# Recognition of a PilT domain protein by a helical minibinder

The starting design was an 89-residue minibinder set against a largely helical face of a PilT domain protein from Caldicellulosiruptor. All structures and binding outcomes described here were computed, and none was measured in an assay.

Target sequence: MEKVWVDTNVILRYLLQDHQEFFQKSQKIMLEAEQGKLKLLVAPITIAKVVWTLESFYKVPRKEIADILSAFICSDGIEAEEGDVVLFALKSYKESNVDFIDAYLSHHMAKLRNNKIFTFDKKHFSRLDMEILNTD

Starting binder sequence: MSEKLAKAIKRLVDILFPKSSNKSQIPKKLKESSNEDKVNIISEELGISSKKAKKLLEGLEAIAEDDEVKNDYDLYKKLYKVVKEIEKQ

The two are predicted to dock like this:
């Protein structure tokens, strides 16, 4: 089965359906993946860019972003790299009102069994069960 | 109830009820009940028909026995599929 990476814009056109021609092309790709004709690979950084774009540019509420993307990466024919970390990050993103990138980093560090961090963004990381080390 | 089935139920609750403290009780209630009572508990707790609750339980049991489920991501993918199948009915 052929494995092909999917970029940010393919995902955005598919989810937003805001450009008819590109939506139809994205939909065909997603249908082929659902049918088992190919496997679509999605990188964590691609998901992060989709989250940022939906939140900052399209003003989509956090709960909707997290729910839509969680369902998307769990769809037949989609394979998210580090998919468990991405799912937990999406859950933290909607539940704890934290930046997706910080949530991803937190869950990735937890997977590696090391929750210690130097940060200047204490507000965000205090919500994520991290041990913030003193820079003083 | 097998350890794999208990894990599948816990993750399903995570999908359906992400912020409810009552959700920690659903696995315990199911662990302590007969199969017929499990269907009734699922039906009542999720607000779905007994027919849908039975199919959901059957799907969870199949996932618990699925050797291809090797991590939490595999588990979540299977759970999302079961939920979507039930919503179509």
């Amino acid at each position: 089965m052929e494995k092909v990476w999917v970029d940010t814009n393919v995902i955005l056109r598919y989810l937003l359906q805001d450009h008819q021609e590109f939506f139809q092309k994205s939909q065909k790709i997603m249908l082929e993946a659902e049918q088992g004709k190919l496997k679509l690979l999605v990188a964590p950084i691609t998901i992060a860019k989709v989250v940022w774009t939906l939140e900052s540019f399209y003003k989509v509420p956090r709960k909707e972003i997290a729910d839509i993307l969680s369902a998307f990466i769990c769809s037949d024919g989609i394979e998210a790299e580090e998919g468990d970390v991405v799912l937990f990050a999406l859950k933290s993103y909607k539940e704890s009102n934290v930046d997706f990138i910080d949530a991803y980093l937190s869950h990735h560090m937890a997977k590696l069994r090391n929750n210690k961090i130097f940060t200047f963004d204490k507000k965000h990381f205090s919500r994520l069960d991290m041990e913030i080390l003193n820079t003083d | 109830m097998s350890e794999k089935l208990a894990k599948a139920i816990k993750r399903l609750v995570d999908i359906l009820f992400p912020k409810s403290s009552n959700k920690s009780q659903i696995p315990k209630k199911l662990k302590e009940s007969s199969n017929e009572d499990k269907v009734n508990i699922i039906s009542e707790e999720l607000g779905i028909s007994s027919k849908k609750a039975k199919k959901l339980l059957e799907g969870l049991e199949a996932i618990a026995e699925d050797d291809e489920v090797k991590n939490d991501y595999d588990l979540y993918k299977k759970l999302y599929k079961v939920v979507k199948e039930i919503e179509k009915q």

Binder helix 5 supplied most of the interface. Its Tyr73, Tyr76 and Tyr80 covered a surface that included target Ala71, Ile73, Cys74 and Leu87, while its Lys77 formed a salt bridge with target Glu79. From helix 1, binder Asp14 paired with target Lys91.

Every substitution below was made in the binder, and each variant was compared with its parent, the best design up to that point.

## p.Tyr80Trp

Tyr80 in helix 5 rested against target Ser70, Ala71 and Cys74. The prediction for tryptophan was reduced binding, and the parent was kept. The variant could not be placed reliably, perhaps because the larger indole fitted poorly against the target helix.

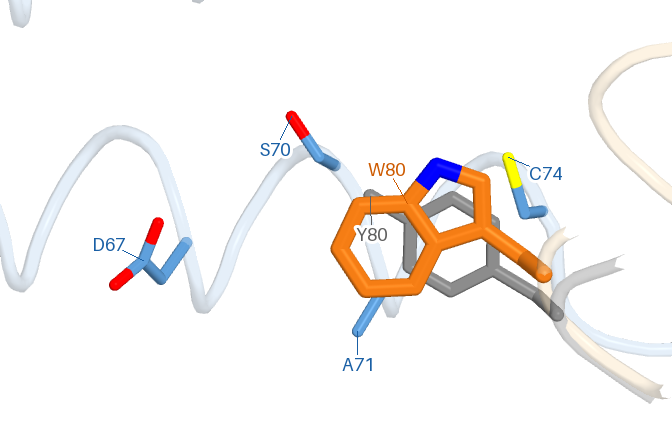
The p.Tyr80Trp site, with the old side chain in gray, the new in orange, and target Asp67, Ser70, Ala71 and Cys74 in blue. Dashes in these pictures mark polar contacts in a single prediction; only those that persist from model to model count as bonds in the text.

## p.Val39Ile

Val39 in helix 3 had no lasting contact with the target. The sequence containing p.Val39Ile was predicted to bind about as tightly as the parent and was set aside. Isoleucine likewise stayed clear of the interface.

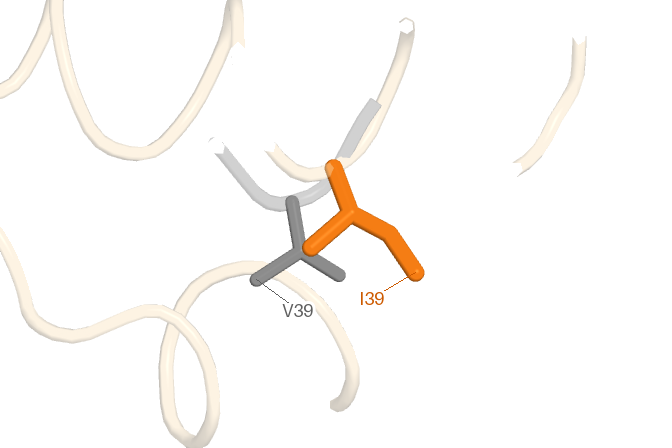
The p.Val39Ile site, with no target residue near enough to draw.

## p.Arg11Tyr

Arg11 in helix 1 did not engage the target consistently. The p.Arg11Tyr substitution enhanced predicted affinity and was carried forward. The new ring grazed target Phe88, and binder Lys19 gained contact with target Lys63. An aromatic neighbor may have suited Phe88, although so light a touch offered only a partial explanation.

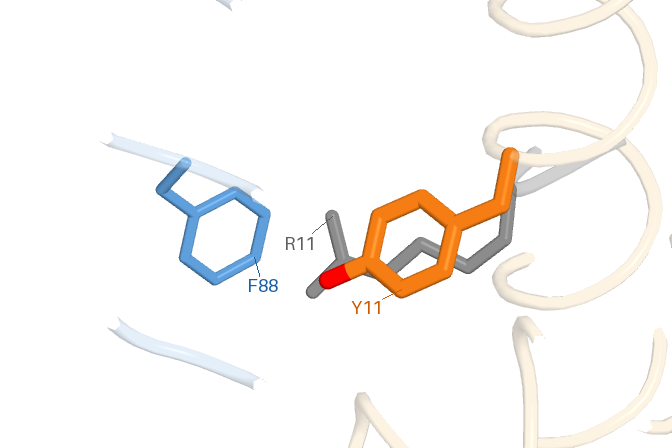
The p.Arg11Tyr substitution beside target Phe88.

## p.Lys10Glu

Lys10, also in helix 1, had no regular partner on the target. Reversing its charge did essentially nothing to computed binding, so lysine stayed. Glutamate found no partner either, and binder Tyr76 lost contact with target Phe88 at no evident cost.

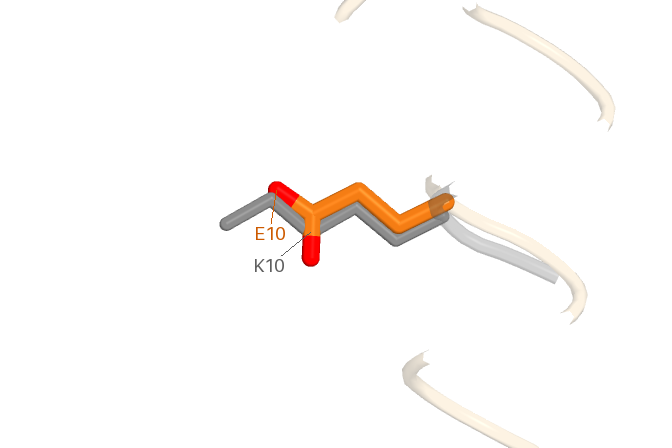
The p.Lys10Glu site, with no target residue in drawing range.

## p.Tyr76Val

Tyr76 in helix 5 lay against target Leu87 and Phe88. The sequence containing valine was predicted to bind more loosely and was dropped. No dependable binding mode emerged. Valine was probably too short to cover this hydrophobic patch, and its branching is also less favorable in a helix.

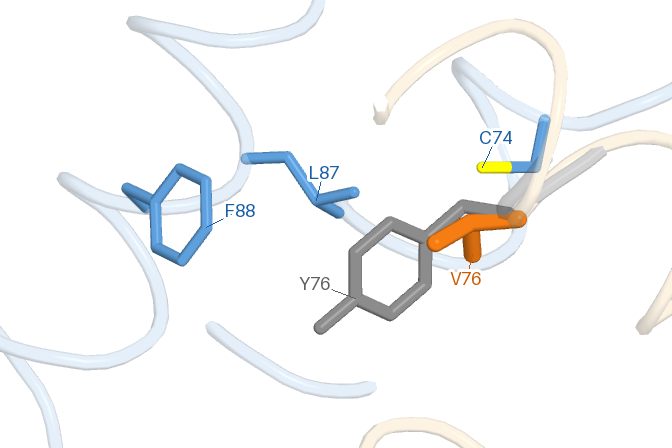
The p.Tyr76Val substitution with target Cys74, Leu87 and Phe88.

## p.Tyr73Asn

Binder Tyr73 hydrogen-bonded to the backbone of target Ile73 and Ala80, and nestled against those residues, Gly83 and Asp84. The p.Tyr73Asn substitution reduced modelled affinity, and tyrosine was retained. The variant's placement was uncertain. In this arrangement of the complex, a small amide presumably could not replace the ring's reach and surface.

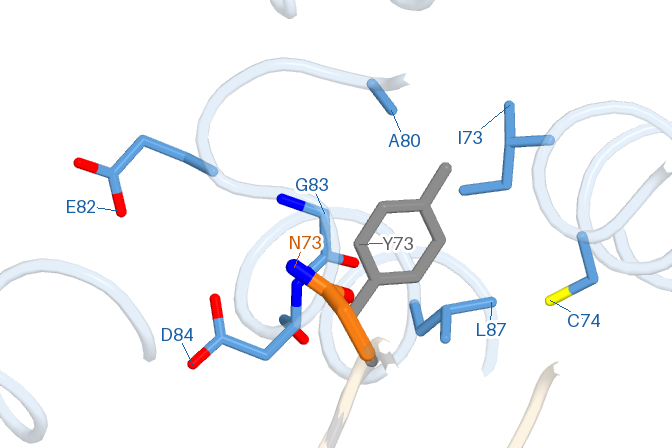
The p.Tyr73Asn variant laid onto the parent's pose, near target Ile73, Ala80, Gly83 and Asp84.

## p.Ser24Lys and p.Lys81Glu

Ser24 in helix 2 made no sustained target contact, while Lys81 in helix 5 brushed target Asp76. The prediction for the pair was reduced binding, and neither was kept. The complex was poorly defined. Repulsion between the new glutamate and target Asp76 was plausible, but the substitutions were not examined separately.

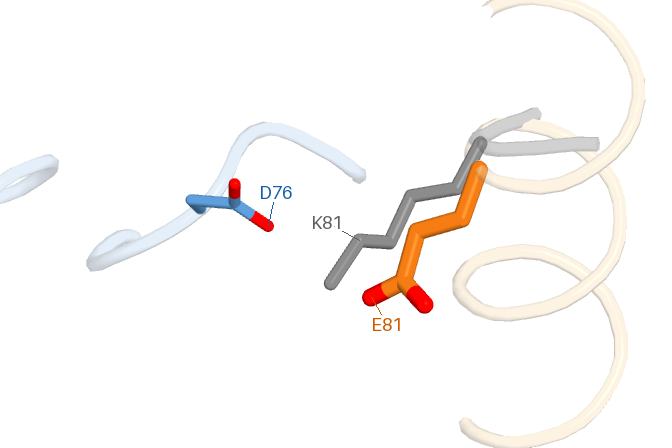
The p.Lys81Glu substitution beside target Asp76.

## p.Tyr73Asp, p.Tyr76Ser and p.Lys77Arg

In helix 5, Tyr73 bonded to the backbone of target Ile73 and Ala80, and Tyr76 covered target Leu87 and Phe88. Binder Lys77 touched target Cys74 and bonded to the backbone of target Ile78. The sequence containing all three substitutions was predicted to bind far more loosely and was discarded. It had no convincing position on the target. Removing two rings probably stripped away much of the contact surface, though the individual effects were unresolved.

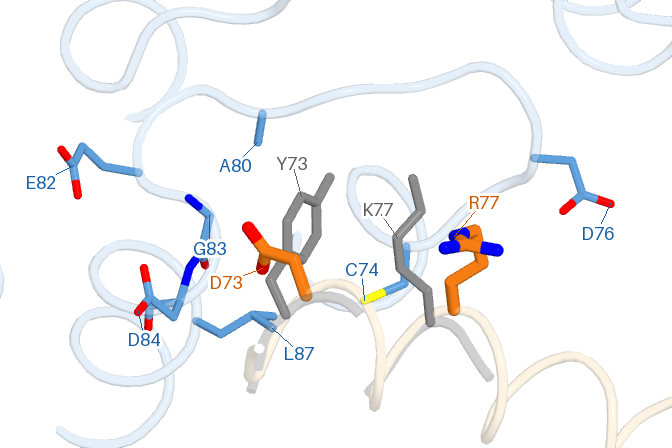
The p.Tyr73Asp and p.Lys77Arg substitutions laid onto the parent's pose, near target Cys74, Asp76, Ala80 and Asp84.

## p.Asp14Glu

Asp14 in helix 1 formed a salt bridge with target Lys91. The p.Asp14Glu substitution was about neutral for predicted affinity and was not adopted. The longer acid preserved the bridge, which likely explained the tolerance. Binder Tyr73 gained contact with target Cys74, while binder Tyr76 lost target Phe88.

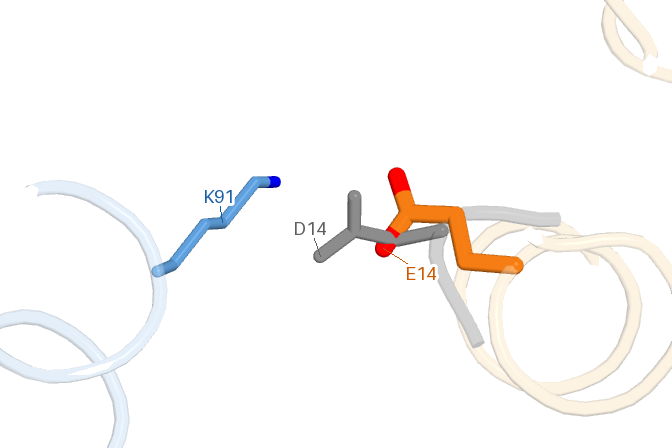
The p.Asp14Glu substitution beside target Lys91.

## p.Asp72Tyr

Asp72 in helix 5 leaned on target Phe88. The calculation for tyrosine indicated reduced binding, and the parent stood. The ring still met Phe88, but binder Tyr76 lost that contact and binder Tyr80 lost target Ser70. The added bulk may have disturbed the seating of the helix.

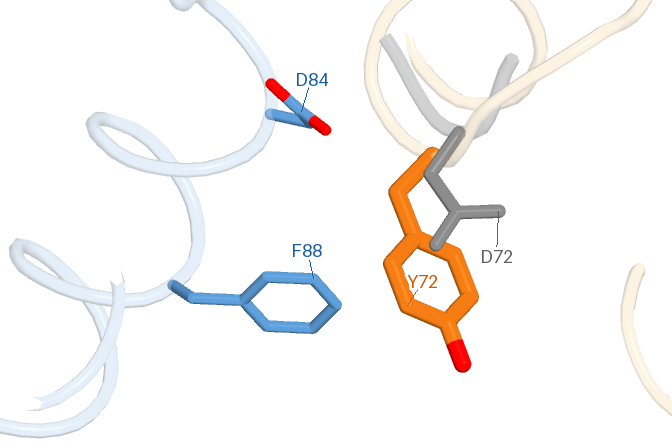
The p.Asp72Tyr substitution with target Asp84 and Phe88.

## p.Tyr80Gln

Binder Tyr80 still covered target Ser70, Ala71 and Cys74. The sequence containing glutamine was predicted to bind far more loosely and was rejected. No reliable complex was obtained. Together with the tryptophan variant, this suggested that these small target residues favored a flat ring of about tyrosine's size.

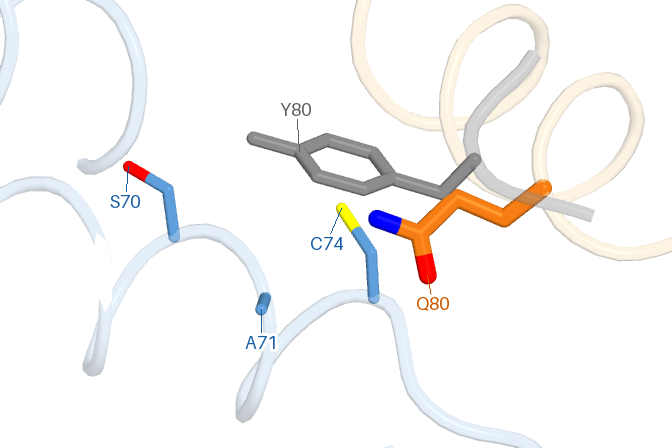
The p.Tyr80Gln substitution with target Ser70, Ala71 and Cys74.

## p.Phe17Gly

Phe17, in the loop after helix 1, had no persistent target contact. The p.Phe17Gly substitution enhanced computed affinity and entered the parent. Glycine made no lasting contact either, and binder Lys19 lost target Lys63, so the contacts did not explain the gain.

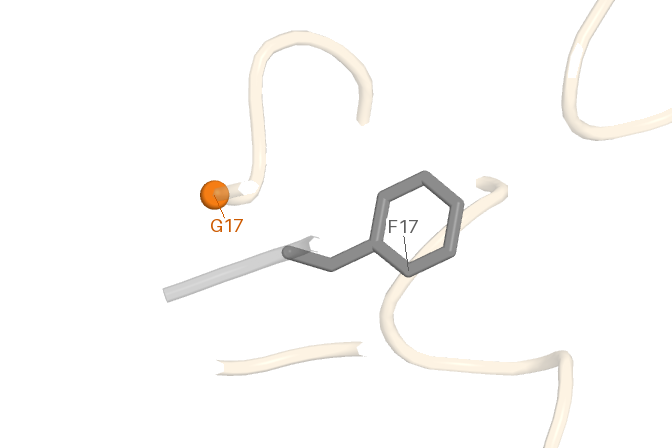
The p.Phe17Gly site, with no target residue close enough to show.

## p.Asp14Met, p.Leu16Phe and p.Tyr73Ser

In helix 1, Asp14 paired with target Lys91 and Leu16 had no stable partner. In helix 5, Tyr73 bonded to the backbone of target Ile73 and Ala80 and also touched target Gly83, Asp84 and Leu87. The prediction was greatly enhanced binding, and all three substitutions were carried forward.

The binder shifted on the target. Its Met14 settled against target Phe88, its Phe16 skimmed target Lys91, and its Ser73 hydrogen-bonded to target Glu79. Binder Tyr11 now lay against target Asp84 and hydrogen-bonded to it, binder Ile15 reached target Leu87, and binder Asp72 left Phe88. Closer hydrophobic engagement by helix 1 may have outweighed the loss of the Tyr73 ring, but no single substitution could be credited.

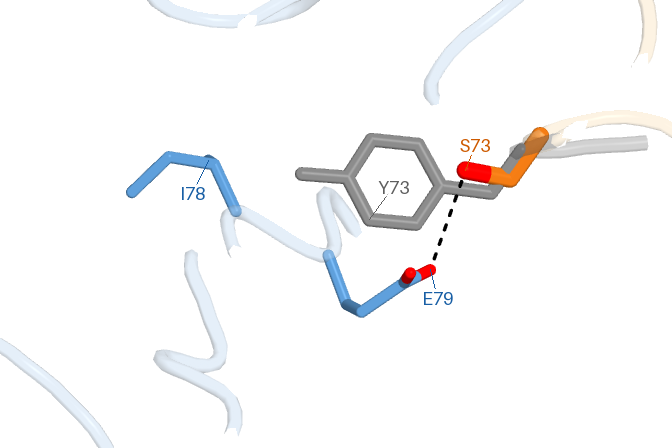
The p.Tyr73Ser substitution near target Ile78 and Glu79, with the old binder laid onto the new pose.

## p.Tyr11Lys

Binder Tyr11 now touched target Asp84 and Phe88, with a hydrogen bond to the former. The sequence containing lysine was predicted to bind far more loosely, so tyrosine stayed. Lysine formed a salt bridge with Asp84, but binder Ser73 and Lys77 lost their bonds to target Glu79, and binder Tyr76 lost target Ile73. A charge pair apparently could not replace a ring that helped seat the wider interface.

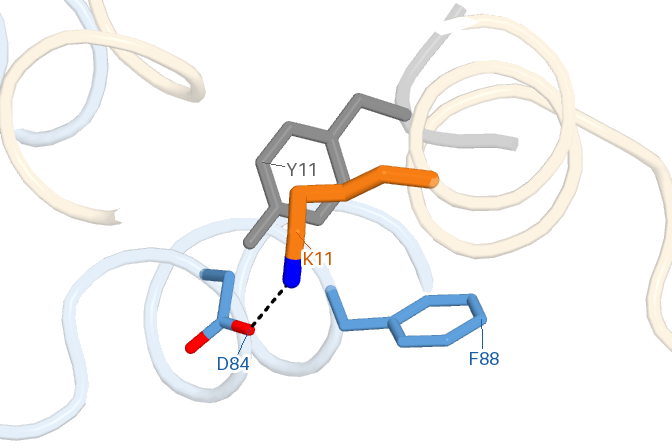
The p.Tyr11Lys substitution with target Asp84 and Phe88.

## p.Gly17Ile and p.Leu75Ile

Loop residue Gly17 by now made a backbone hydrogen bond to target Lys91, whereas Leu75 in helix 5 had no regular target contact. The two substitutions enhanced predicted affinity and were both retained. Binder Ile17 kept the bond, binder Ile75 remained uninvolved, and binder Lys19 gained a backbone hydrogen bond to target Glu95. Either a firmer loop or altered internal packing might have contributed.

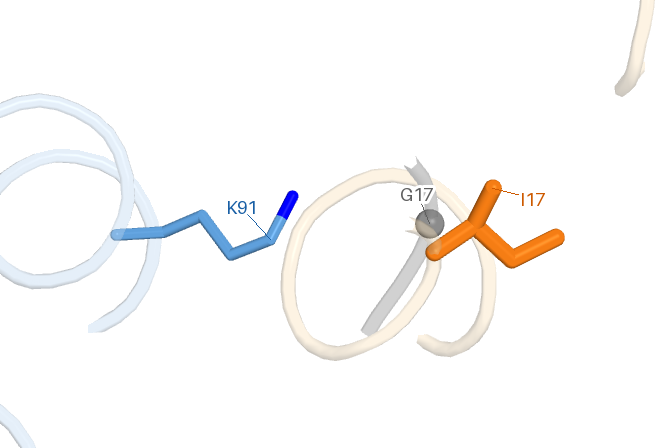
The p.Gly17Ile substitution beside target Lys91.

## p.Met14Glu and p.Phe16Asn

In helix 1, Met14 rested on target Phe88 and Phe16 lightly met target Lys91. The prediction for this polar pair was reduced binding, and the parent was kept. Both contacts persisted, but the backbone bond to Lys91 passed from binder Ile17 to Ile15. Binder Lys19 lost its bond to target Ser96, and binder Lys23 moved away from the like charge of Lys91. Polar groups may have suited this partly hydrophobic edge less well, though their separate effects were unknown.

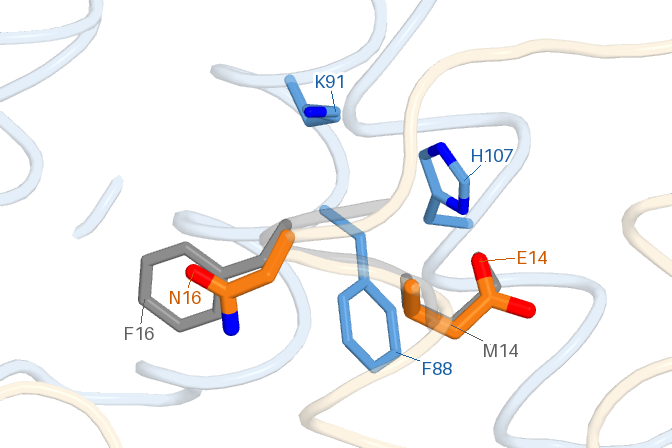
The p.Met14Glu and p.Phe16Asn substitutions with target Phe88, Lys91 and His107.

## p.Lys19Ile

Loop residue Lys19 made a backbone hydrogen bond to target Glu95 and also bonded to target Ser96. The sequence containing isoleucine was predicted to bind more loosely and was dropped. Isoleucine kept the backbone bond and lay against Glu95, but its nonpolar side chain could not bond to Ser96, a likely source of the loss.

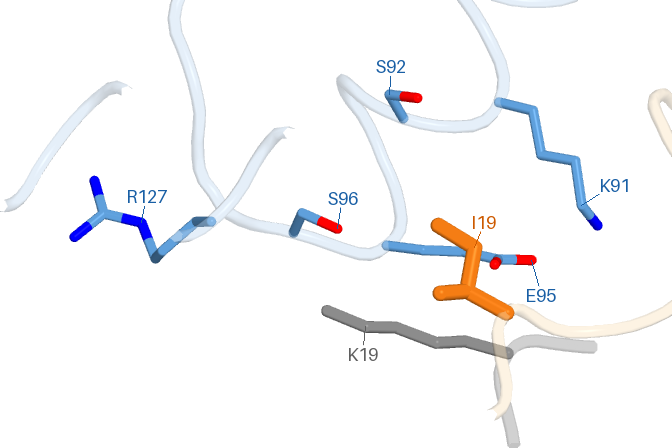
The p.Lys19Ile substitution with target Lys91, Glu95, Ser96 and Arg127.

## p.Tyr76Gln, p.Tyr80Arg and p.Lys81Arg

Along helix 5, Tyr76 contacted target Cys74, Gly83, Asp84 and Leu87. Binder Tyr80 covered target Ser70, Ala71 and Cys74, and binder Lys81 formed a salt bridge with target Asp76. The substitutions sharply reduced modelled affinity and were not kept. The variant's orientation could not be established. Loss of both rings was the likeliest cause, given the earlier single substitutions at 76 and 80.

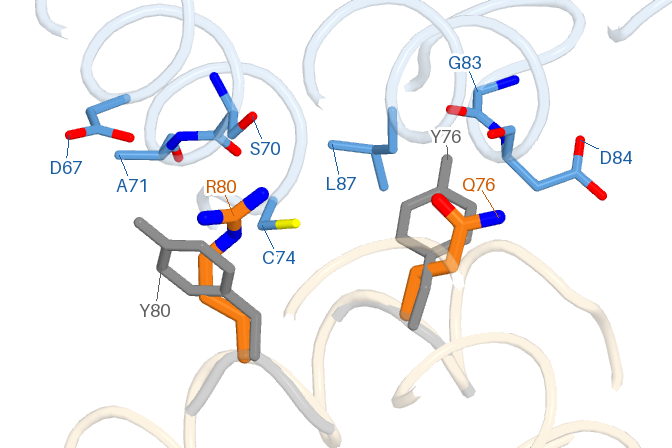
The p.Tyr76Gln and p.Tyr80Arg substitutions laid onto the parent's pose, near target Ser70, Ala71, Cys74 and Leu87.

## p.Phe16Leu

Phe16 in helix 1 made only glancing contact with target Lys91. The prediction for restoring leucine was reduced binding, and phenylalanine remained. Leucine made a backbone hydrogen bond to Lys91, so the contacts did not account for the decline. The ring may have helped shape the end of the helix.

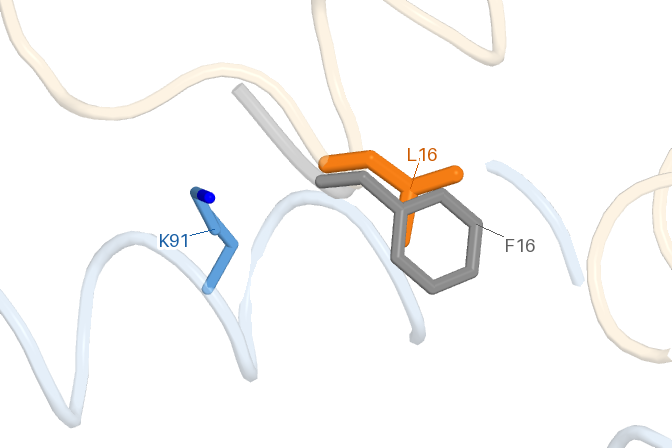
The p.Phe16Leu substitution beside target Lys91.

## The resulting design

The best design carried p.Arg11Tyr, p.Asp14Met, p.Leu16Phe, p.Phe17Ile, p.Tyr73Ser and p.Leu75Ile. It was predicted to bind far better than the starting design, and its interface was modelled with confidence.

Final binder sequence: MSEKLAKAIKYLVMIFIPKSSNKSQIPKKLKESSNEDKVNIISEELGISSKKAKKLLEGLEAIAEDDEVKNDSDIYKKLYKVVKEIEKQ

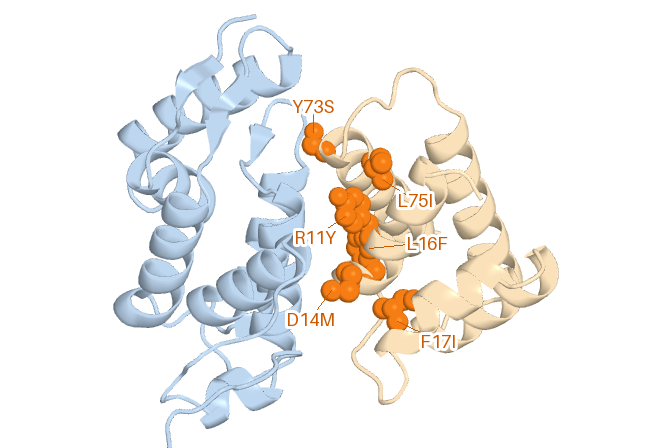
The whole final complex, with the target in pale blue, the binder in pale orange, and side chains that differ from the start as orange spheres.

## What the target asked of a binder

The predictions favored tyrosines at binder positions 76 and 80, covering the target surface around Ala71, Cys74 and Leu87. They also favored a second contact area from helix 1, where Tyr11, Met14 and Ile15 together met target Asp84, Leu87 and Phe88, with phenylalanine preferred at binder position 16. A small serine at binder position 73 was favored in company with Met14 and Phe16, but was never examined alone.

Around this core, the favored design placed polar partners: binder Ser73 and Lys77 at target Glu79, binder Lys81 at target Asp76, and binder Lys19 at target Glu95 and Ser96. The backbone of binder Ile17 bonded to target Lys91.

The predictions argued against giving up the binder's rings at 11, 16, 76 or 80, adding bulk at 72 or 80, and making position 19 nonpolar. Less certainly, since the evidence came from paired substitutions, they disfavored an acid at 81 or in place of Met14.